Mutating a nanobody against a DUF4326 domain-containing protein

The starting design is a 122-residue nanobody (VHH) with no reliably predicted position on its target, a DUF4326 domain-containing protein from a Caulobacteraceae bacterium. All structures and binding outcomes here are computed rather than measured.

Target sequence: MHDKTTVVHNKKTPYEIYIGRPSKWGNPFKVGIHGKRGECIELYRDWIHQPKQKELFDAAQKELKGKVLGCWCSPNPCHGDVLKEIVDSL

Starting design: QVQLQESGGGLVQAGGSLRLSCAASGNIGDFRFDGWYRQAPGKERELVAGILSGGNAVYADSVKGRFTISRDNAKNTVYLQMNSLKPEDTAVYYCAVTDLGSRGSGEPESYWGQGTQVTVSS

In silico complex, binder last:
Amino acid sequence: MHDKTTVVHNKKTPYEIYIGRPSKWGNPFKVGIHGKRGECIELYRDWIHQPKQKELFDAAQKELKGKVLGCWCSPNPCHGDVLKEIVDSL
Amino acid sequence: QVQLQESGGGLVQAGGSLRLSCAASGNIGDFRFDGWYRQAPGKERELVAGILSGGNAVYADSVKGRFTISRDNAKNTVYLQMNSLKPEDTAVYYCAVTDLGSRGSGEPESYWGQGTQVTVSS
């Protein structure tokens, strides 16, 4: 098992865990509703780090670390980059 | 039931100021995104400004430096301070709240106000 978590395009690369909507990992901030893409990613970063999200944050570290994560966005920036930061950081 | 009531709209001359308020009744919780949106005749509704619990705010490019969003948690009210108003700001302004608490499938619920007219005359 690799220690490094990877984000891939779900239609181009085999993956282990889907991180898009409607999964619990999906970004709840929608482009056009809550801002532009970059703003929605930063909103996600702030959201997942809030104390009320501790359960999801801890689950990410347990369930996603070292996995290949699939989403629609790769290689474009997305919320998967935030999840990778959480699980790969110390 | 959550209900949102906008107030503070009206007619103002270009260069003037207005402050919009959006009071929520009911309990949405502390974990939310509050937004102001506007729709001018013949145009799509657009986000004007939004604020996340914890204070991060986003603004449309057309209003940066002129409009400020803020939230008073104790009053369950979000505000939009609109300065240096232009005729192009004329629209119906809507507030909306996205509840970001755990509510099932991971799609958060949104609640919308009825709208308040802002008219800026030259």

Residues are numbered sequentially along each chain, not by an antibody scheme. Each design is made from the best design so far and compared with it.

Once L100D and S105F are introduced in CDR3, the predicted interaction with the target weakens. One mutation trades a hydrophobic side chain for an acid, and the other a small polar one for an aromatic ring. The binder has no dependable placement before or after, so contacts cannot explain the result. Neither mutation is kept.

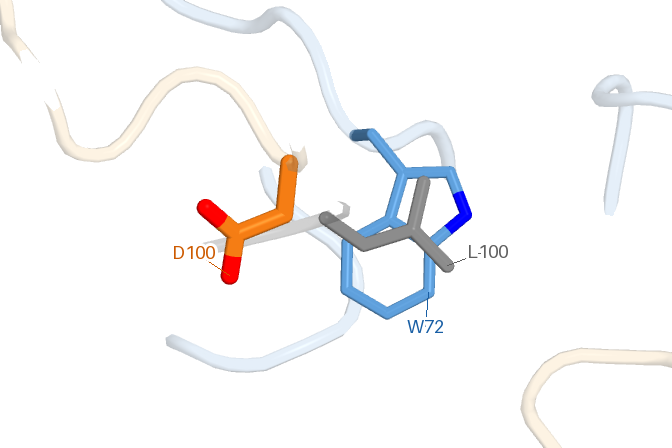
L100D near target Trp72, with the old binder laid onto the new pose, the old side chain in gray, the new one in orange and the target in blue. Here and below, any dashes link polar atoms that lie close in one sampled model; the discussion ignores those that don't recur across predictions.

For F33I in CDR1 with L52Y in CDR2, the takeaway is that predicted binding deteriorates. Binder position 33 loses its ring and position 52 gains one. The binder's position is still uncertain, neither mutation can be blamed separately, and the starting design stays.

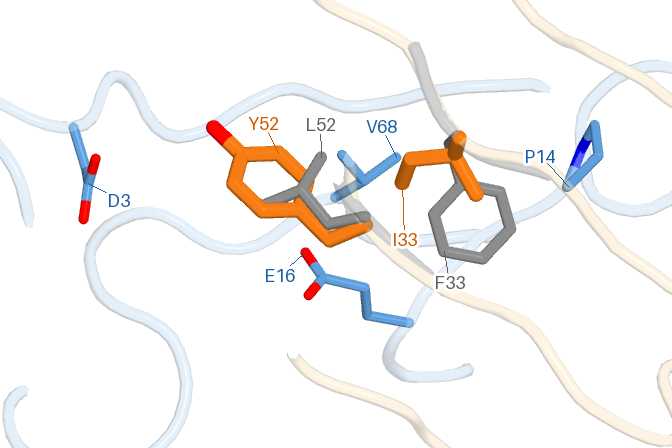
F33I and L52Y with target Asp3, Pro14, Glu16 and Val68, the old binder laid onto the new pose.

The predicted affinity conferred by F33L and L52N trails that of the starting design. Here binder position 33 becomes aliphatic and position 52 polar. Again there is no trustworthy interface to interpret, and both mutations are dropped.

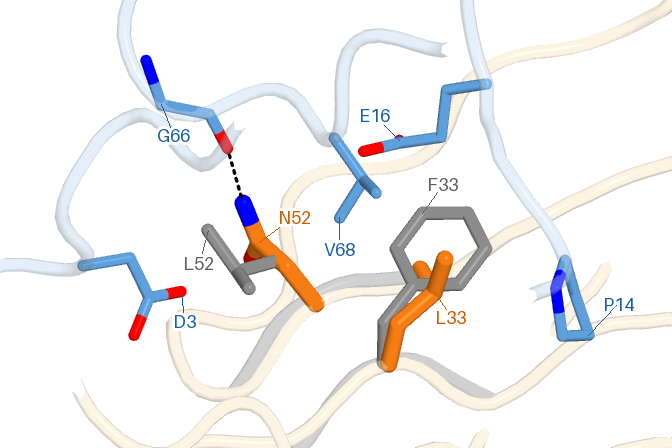
F33L and L52N with target Asp3, Pro14, Glu16, Gly66 and Val68, the old binder laid onto the new pose.

Relative to the starting design, R103V makes the nanobody a better predicted binder. A long, positively charged CDR3 side chain becomes short and hydrophobic. Binder Val103 makes no consistent contact with the target in this design, so its contacts do not explain the gain, though removing the arginine's bulk or charge may help the loop settle. R103V is carried forward.

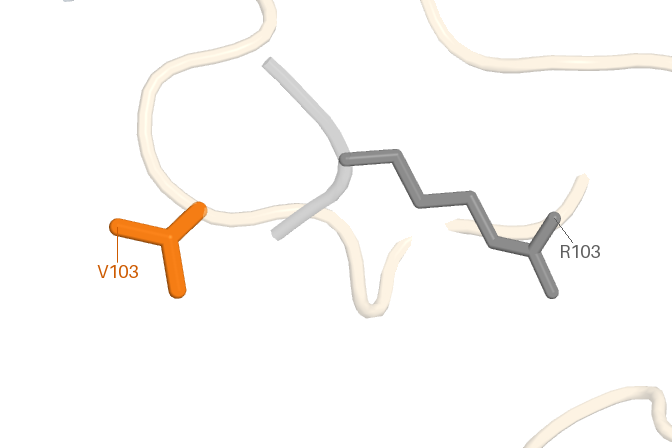
R103V, with the old binder laid onto the new pose and no target residue near enough to draw.

The binder bearing F31D in CDR1 and N56R in CDR2 is predicted to outperform the best design so far by a wide margin. Binder Phe31 lies against target Trp47, Gln50, Lys52 and Gln53, whereas Asp31 hydrogen bonds to Trp47 and Gln53 and still rests on Lys52. Binder Asn56 hydrogen bonds to target Asp46, whereas Arg56 forms a salt bridge with it and lies along Glu42, Leu43 and Asp46 of the target helix.

Elsewhere, binder Asp30 gains a salt bridge to target Lys52, and binder Leu52 and Val58 settle on target Trp47 and Leu43, respectively. Binder Ser53 loses a backbone hydrogen bond to target Gln50, and binder Pro108 eases off target Pro28. Both new charges seem well matched, an acid beside a lysine and a base beside an acidic helix, but this design cannot divide the credit. Both mutations are carried forward.

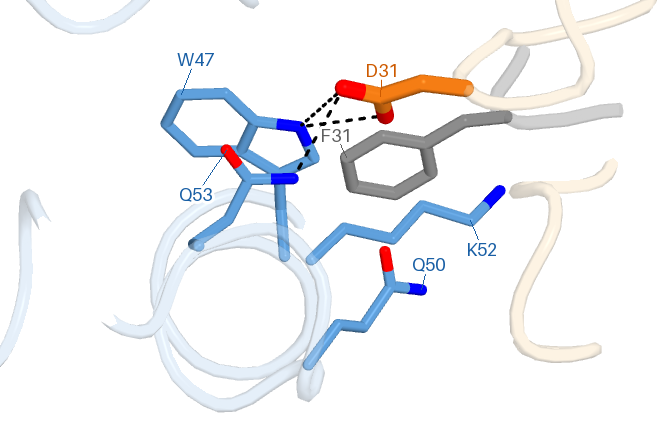
F31D with target Trp47, Gln50, Lys52 and Gln53.

Applied to the best design so far, P108I in CDR3 is roughly neutral for predicted binding. Binder Pro108 only grazes target Pro28, while Ile108 packs against it. However, binder Glu107 next door loses its salt bridge to target Lys30, which may cancel the gain. The proline stays.

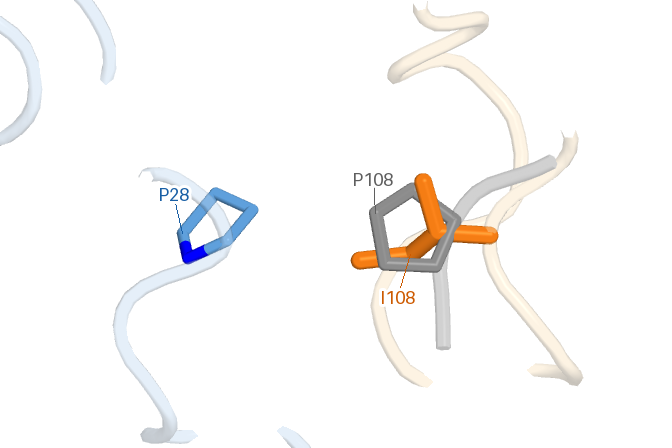
P108I with target Pro28.

Once F33Y and L100S are introduced, the modelled interaction weakens. Binder Tyr33 keeps the phenylalanine's packing against target Phe29, His34 and Leu43 and adds a hydrogen bond to the His34 backbone. Binder Leu100 covers target Pro28, Phe29 and Trp47, whereas Ser100 gives up Pro28 and adds hydrogen bonding to Trp47. Binder Val103 loses the contact it has by now with target Trp47, although binder Ser53 and Pro108 pick up target Gln50 and Pro28. The added hydrogen bonds may not repay the loss of hydrophobic cover, but the mutations are not separated. Neither is kept.

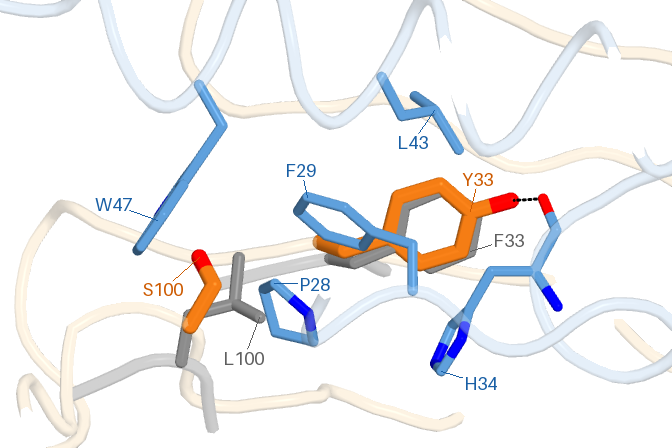
F33Y and L100S with target Pro28, Phe29, His34, Leu43 and Trp47.

The takeaway for S105L in CDR3 is that computed binding deteriorates. Binder Ser105 brushes target Pro22, and Leu105 finds no lasting partner. Binder Gly54, Glu107 and Pro108 gain contacts with target Gln50, Arg21 and Pro28, respectively. But binder Tyr37 loses its hydrogen bond to the backbone of target Ile33, and binder Arg56 lifts off target Glu42 and Leu43. The cost may come from this wider shift, and the serine stays.

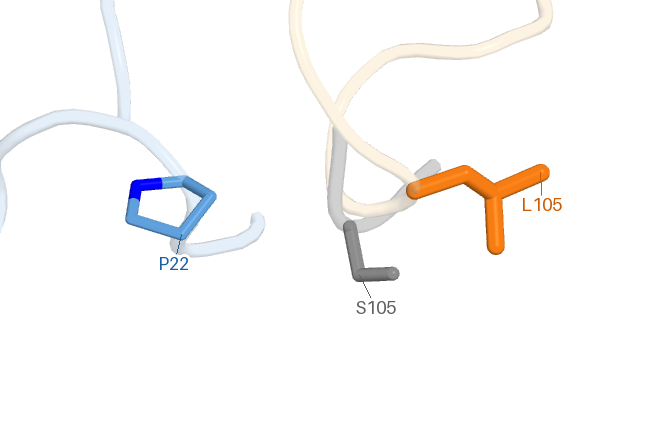
S105L with target Pro22.

The predicted affinity conferred by D31E and L52I falls far behind that of the best design so far. Binder Glu31, a methylene longer than aspartate, keeps target Lys52 and Gln53 but loses the hydrogen bond to Trp47. Binder Leu52 touches target Phe29, Leu43, Asp46 and Trp47, while Ile52 reaches only Phe29 and Leu43. Binder Asp30 and Val58 also lose target Lys52 and Leu43, and binder Lys64 comes near the like charge of target Lys36. The fit around target Trp47 appears sensitive to side-chain length and branching, though either mutation could be responsible. Both are dropped.

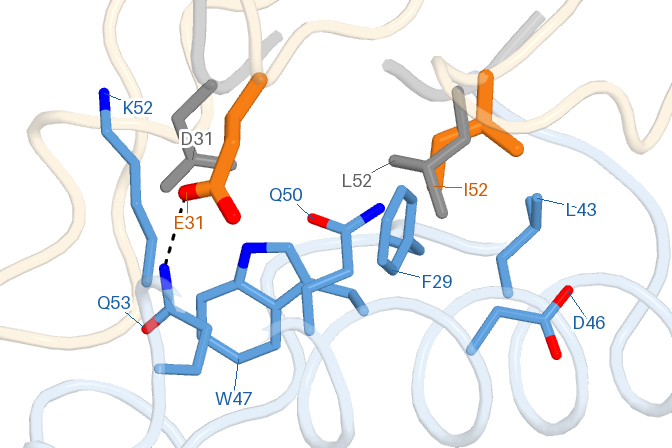
D31E and L52I with target Phe29, Leu43, Asp46, Trp47, Gln50, Lys52 and Gln53.

Relative to the best design so far, T98V in CDR3 makes the nanobody a far poorer predicted binder. Binder Thr98 hydrogen bonds to target His34. Valine has nearly the same shape, with a methyl in place of the hydroxyl, and can only lean against the histidine. This suggests that the hydrogen bond matters, although binder Lys64 also moves close to target Lys36 and may add repulsion. The threonine stays.

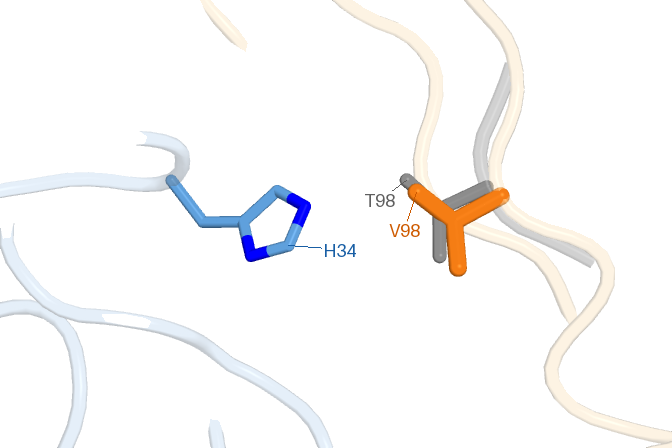
T98V with target His34.

The binder bearing G106D in CDR3 is predicted to underperform the best design so far. Binder Gly106 skims target Pro22, while Asp106 makes a backbone hydrogen bond to target Arg21. Binder Leu52 and Gly54 gain contact with target Gln50, and binder Pro108 with target Pro28. In exchange, binder Tyr37, Leu52 and Arg56 let go of target Ile33, Leu43 and Glu42, respectively. Replacing a flexible glycine may nudge the binder out of a better fit. The mutation is dropped.

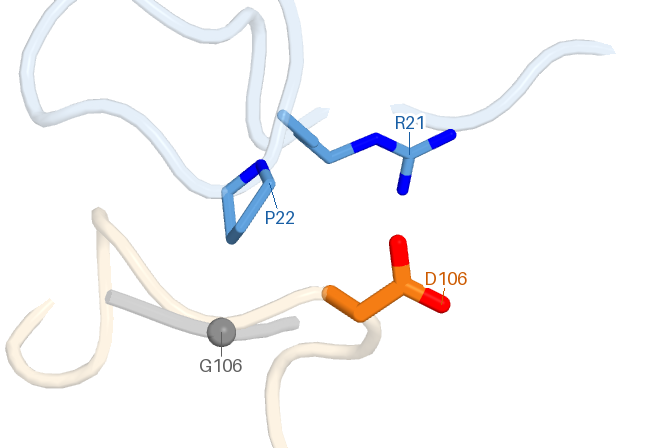
G106D with target Arg21 and Pro22, the old binder laid onto the new pose.

Applied to the best design so far, G54S in CDR2 leaves predicted binding about the same. Binder Gly54 just reaches target Gln50, and Ser54 makes only glancing contact with Gln50 and Asp46. Binder Pro108 gains packing with target Pro28, while binder Asp30 loses its salt bridge to target Lys52. There seems to be room for a serine but little use for it, and it is not kept.

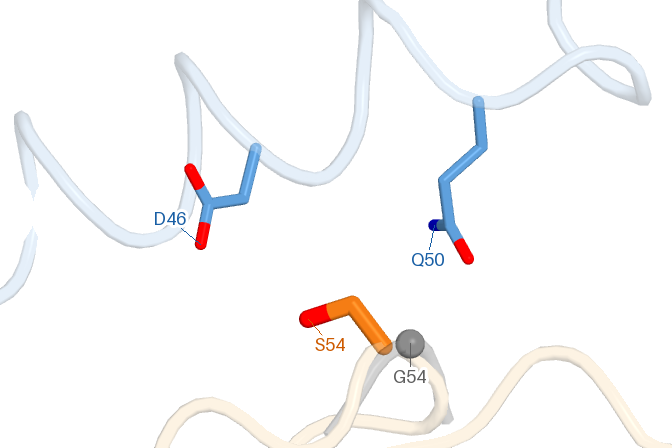
G54S with target Asp46 and Gln50.

Once S53N is introduced in CDR2, the predicted interaction strengthens. Binder Ser53 hardly meets target Gln50, whereas Asn53 makes a backbone hydrogen bond to it. Binder Arg56 gains a salt bridge to target Glu42 and exchanges its packing on target Asp46 for a backbone hydrogen bond, while binder Asp31 leaves target Lys52. Because the gains involve backbone and a nearby residue, the asparagine may act by seating the whole loop better. S53N is carried forward.

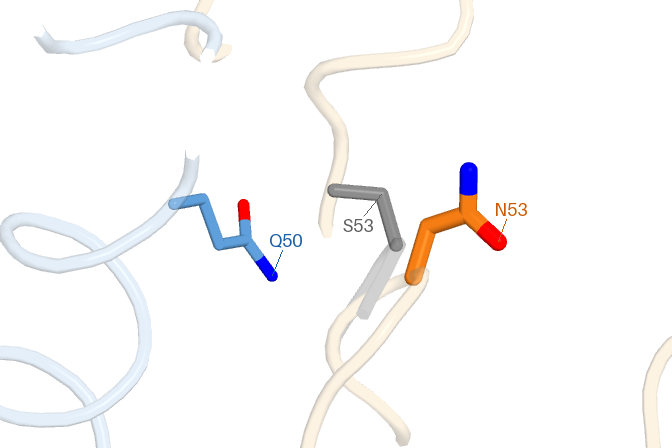
S53N with target Gln50.

For L52I with S105I, the takeaway is that modelled binding deteriorates. Binder Ile52 meets the same target residues as the leucine (Phe29, Leu43, Asp46 and Trp47), and binder position 105 has no stable contact before or after. The visible loss is the packing of binder Arg56 against target Leu43, so the contacts explain little. Neither mutation is kept.

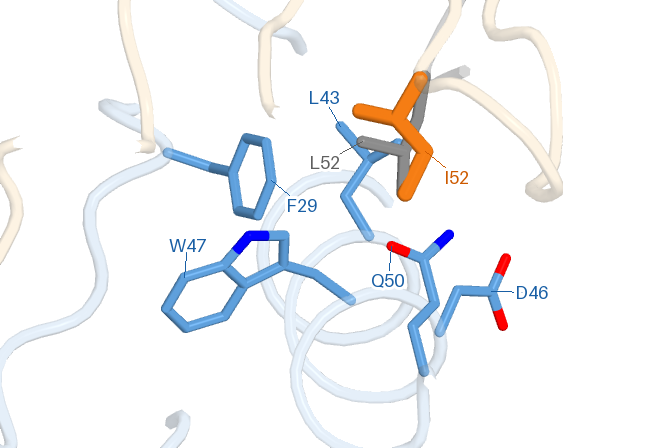
L52I with target Phe29, Leu43, Asp46, Trp47 and Gln50.

The expected affinity conferred by R56A trails that of the best design so far by a long way. Binder Arg56 forms salt bridges with target Glu42 and Asp46, lies against Glu42 and Leu43, and makes a backbone hydrogen bond to Asp46. Ala56 merely rests on Asp46. This single mutation isolates the arginine's importance, which probably comes from both its charge and its reach along the acidic helix. The arginine stays.

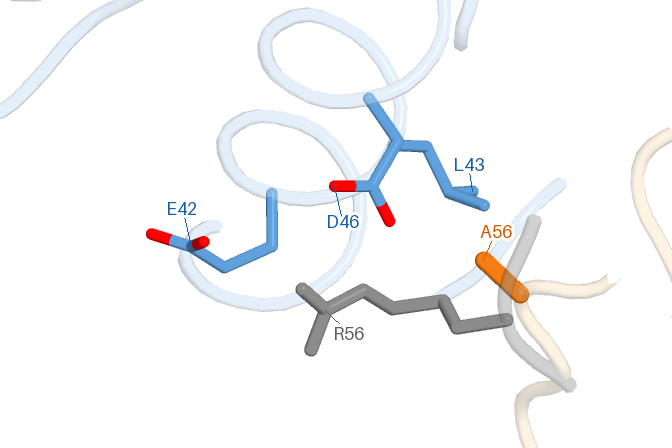
R56A with target Glu42, Leu43 and Asp46.

Applied alone to the best design so far, L100D strongly disfavors predicted binding. Binder Leu100 sits on the hydrophobic patch of target Pro28, Phe29 and Trp47, and with Asp100 the binder can no longer be placed reliably. The likely reason is that a carboxylate gives up the nonpolar packing and is costly to bury there. The leucine stays.

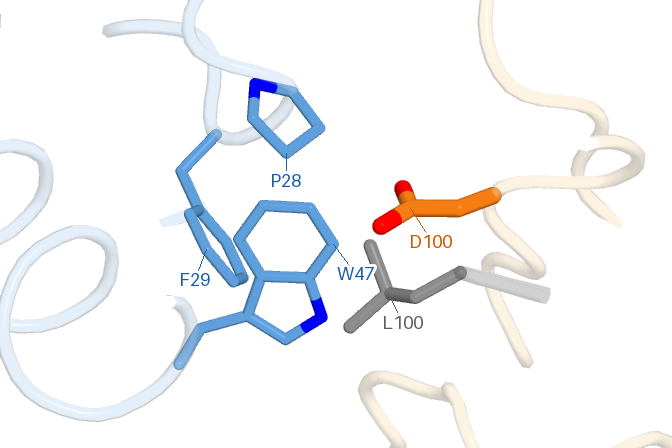
L100D with target Pro28, Phe29 and Trp47, the variant laid onto the earlier design's pose.

Relative to the best design so far, L52R with T98V makes the nanobody a much poorer predicted binder. Beforehand, binder Leu52 nestles among target Phe29, Leu43, Asp46 and Trp47, and binder Thr98 hydrogen bonds to target His34. Afterwards no dependable arrangement emerges. Arginine may fit badly in that largely nonpolar site, but T98V alone is already very costly in an earlier design, so the share due to L52R is unclear. Both are dropped.

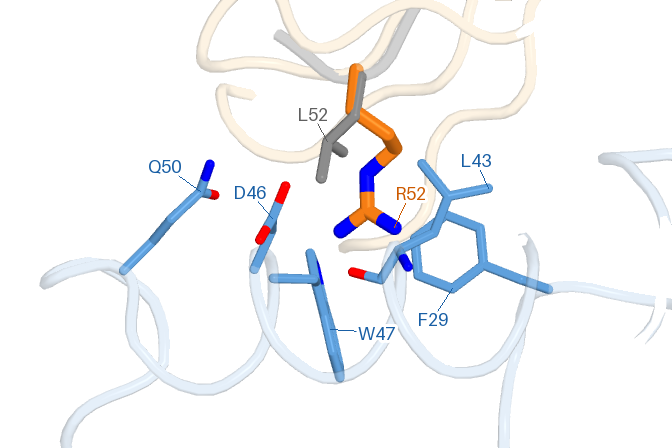
L52R with target Phe29, Leu43, Asp46, Trp47 and Gln50, the variant laid onto the earlier design's pose.

The binder bearing G54S, this time beside Asn53, is predicted to perform much like the best design so far. Where binder Gly54 only grazes target Gln50, Ser54 hydrogen bonds to target Asp46. Binder Asn53 now bonds to target Gln50 through its side chain instead of the backbone. Binder Arg56 loses its salt bridge to target Glu42 and its backbone hydrogen bond to Asp46, so the polar contacts seem to be reshuffled without net gain. The glycine stays.

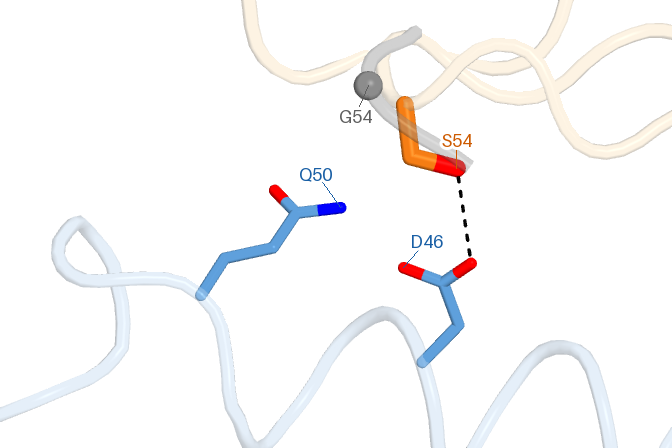
G54S with target Asp46 and Gln50.

The best design overall carries F31D, S53N, N56R and R103V. It is predicted to bind far better than the starting design, and its interface is modelled with confidence.

Final design: QVQLQESGGGLVQAGGSLRLSCAASGNIGDDRFDGWYRQAPGKERELVAGILNGGRAVYADSVKGRFTISRDNAKNTVYLQMNSLKPEDTAVYYCAVTDLGSVGSGEPESYWGQGTQVTVSS

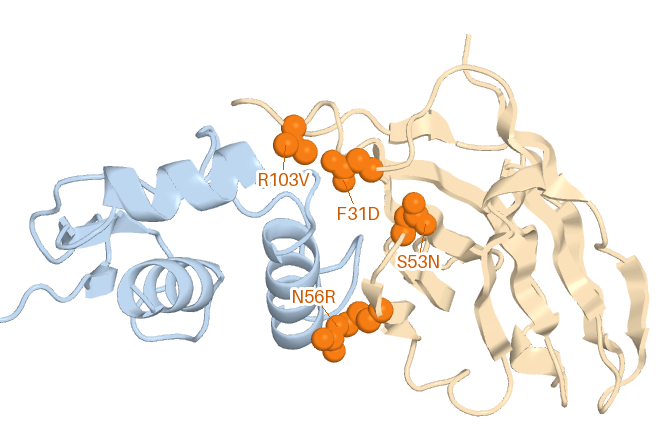
The whole final complex, with the target in pale blue, the binder in pale orange and the side chains that differ from the start as orange spheres.

The predictions favor a binder that covers the target's Pro28, Phe29, Leu43 and Trp47 with hydrophobic side chains. Binder Phe33, Leu52 and Leu100 form this core, with Val58, Val103 and Pro108 around it. Every design that replaces Phe33 or Leu52 fares worse, though always alongside another mutation.

Around that core, the predictions favor closely matched polar groups. The clearest are a long, positive side chain at binder position 56 for target Glu42 and Asp46, and a hydroxyl at position 98 for target His34. Asparagine is favored over serine at binder position 53, next to target Gln50. Aspartate at binder position 31 appears to suit target Trp47 and Gln53, but is never tested alone. The final model also pairs binder Tyr37 with the backbone of target Ile33, and binder Asp61 and Glu107 with target Lys36 and Lys30.

On the binder, the predictions argue against an acid at position 100, a return to arginine at 103, truncating Arg56 or removing the Thr98 hydroxyl. They also disfavor bulky hydrophobic residues at 105 and aspartate at 106. Extra contacts at the edge, as at positions 54 and 108, bring no predicted gain when a salt bridge is lost along the way.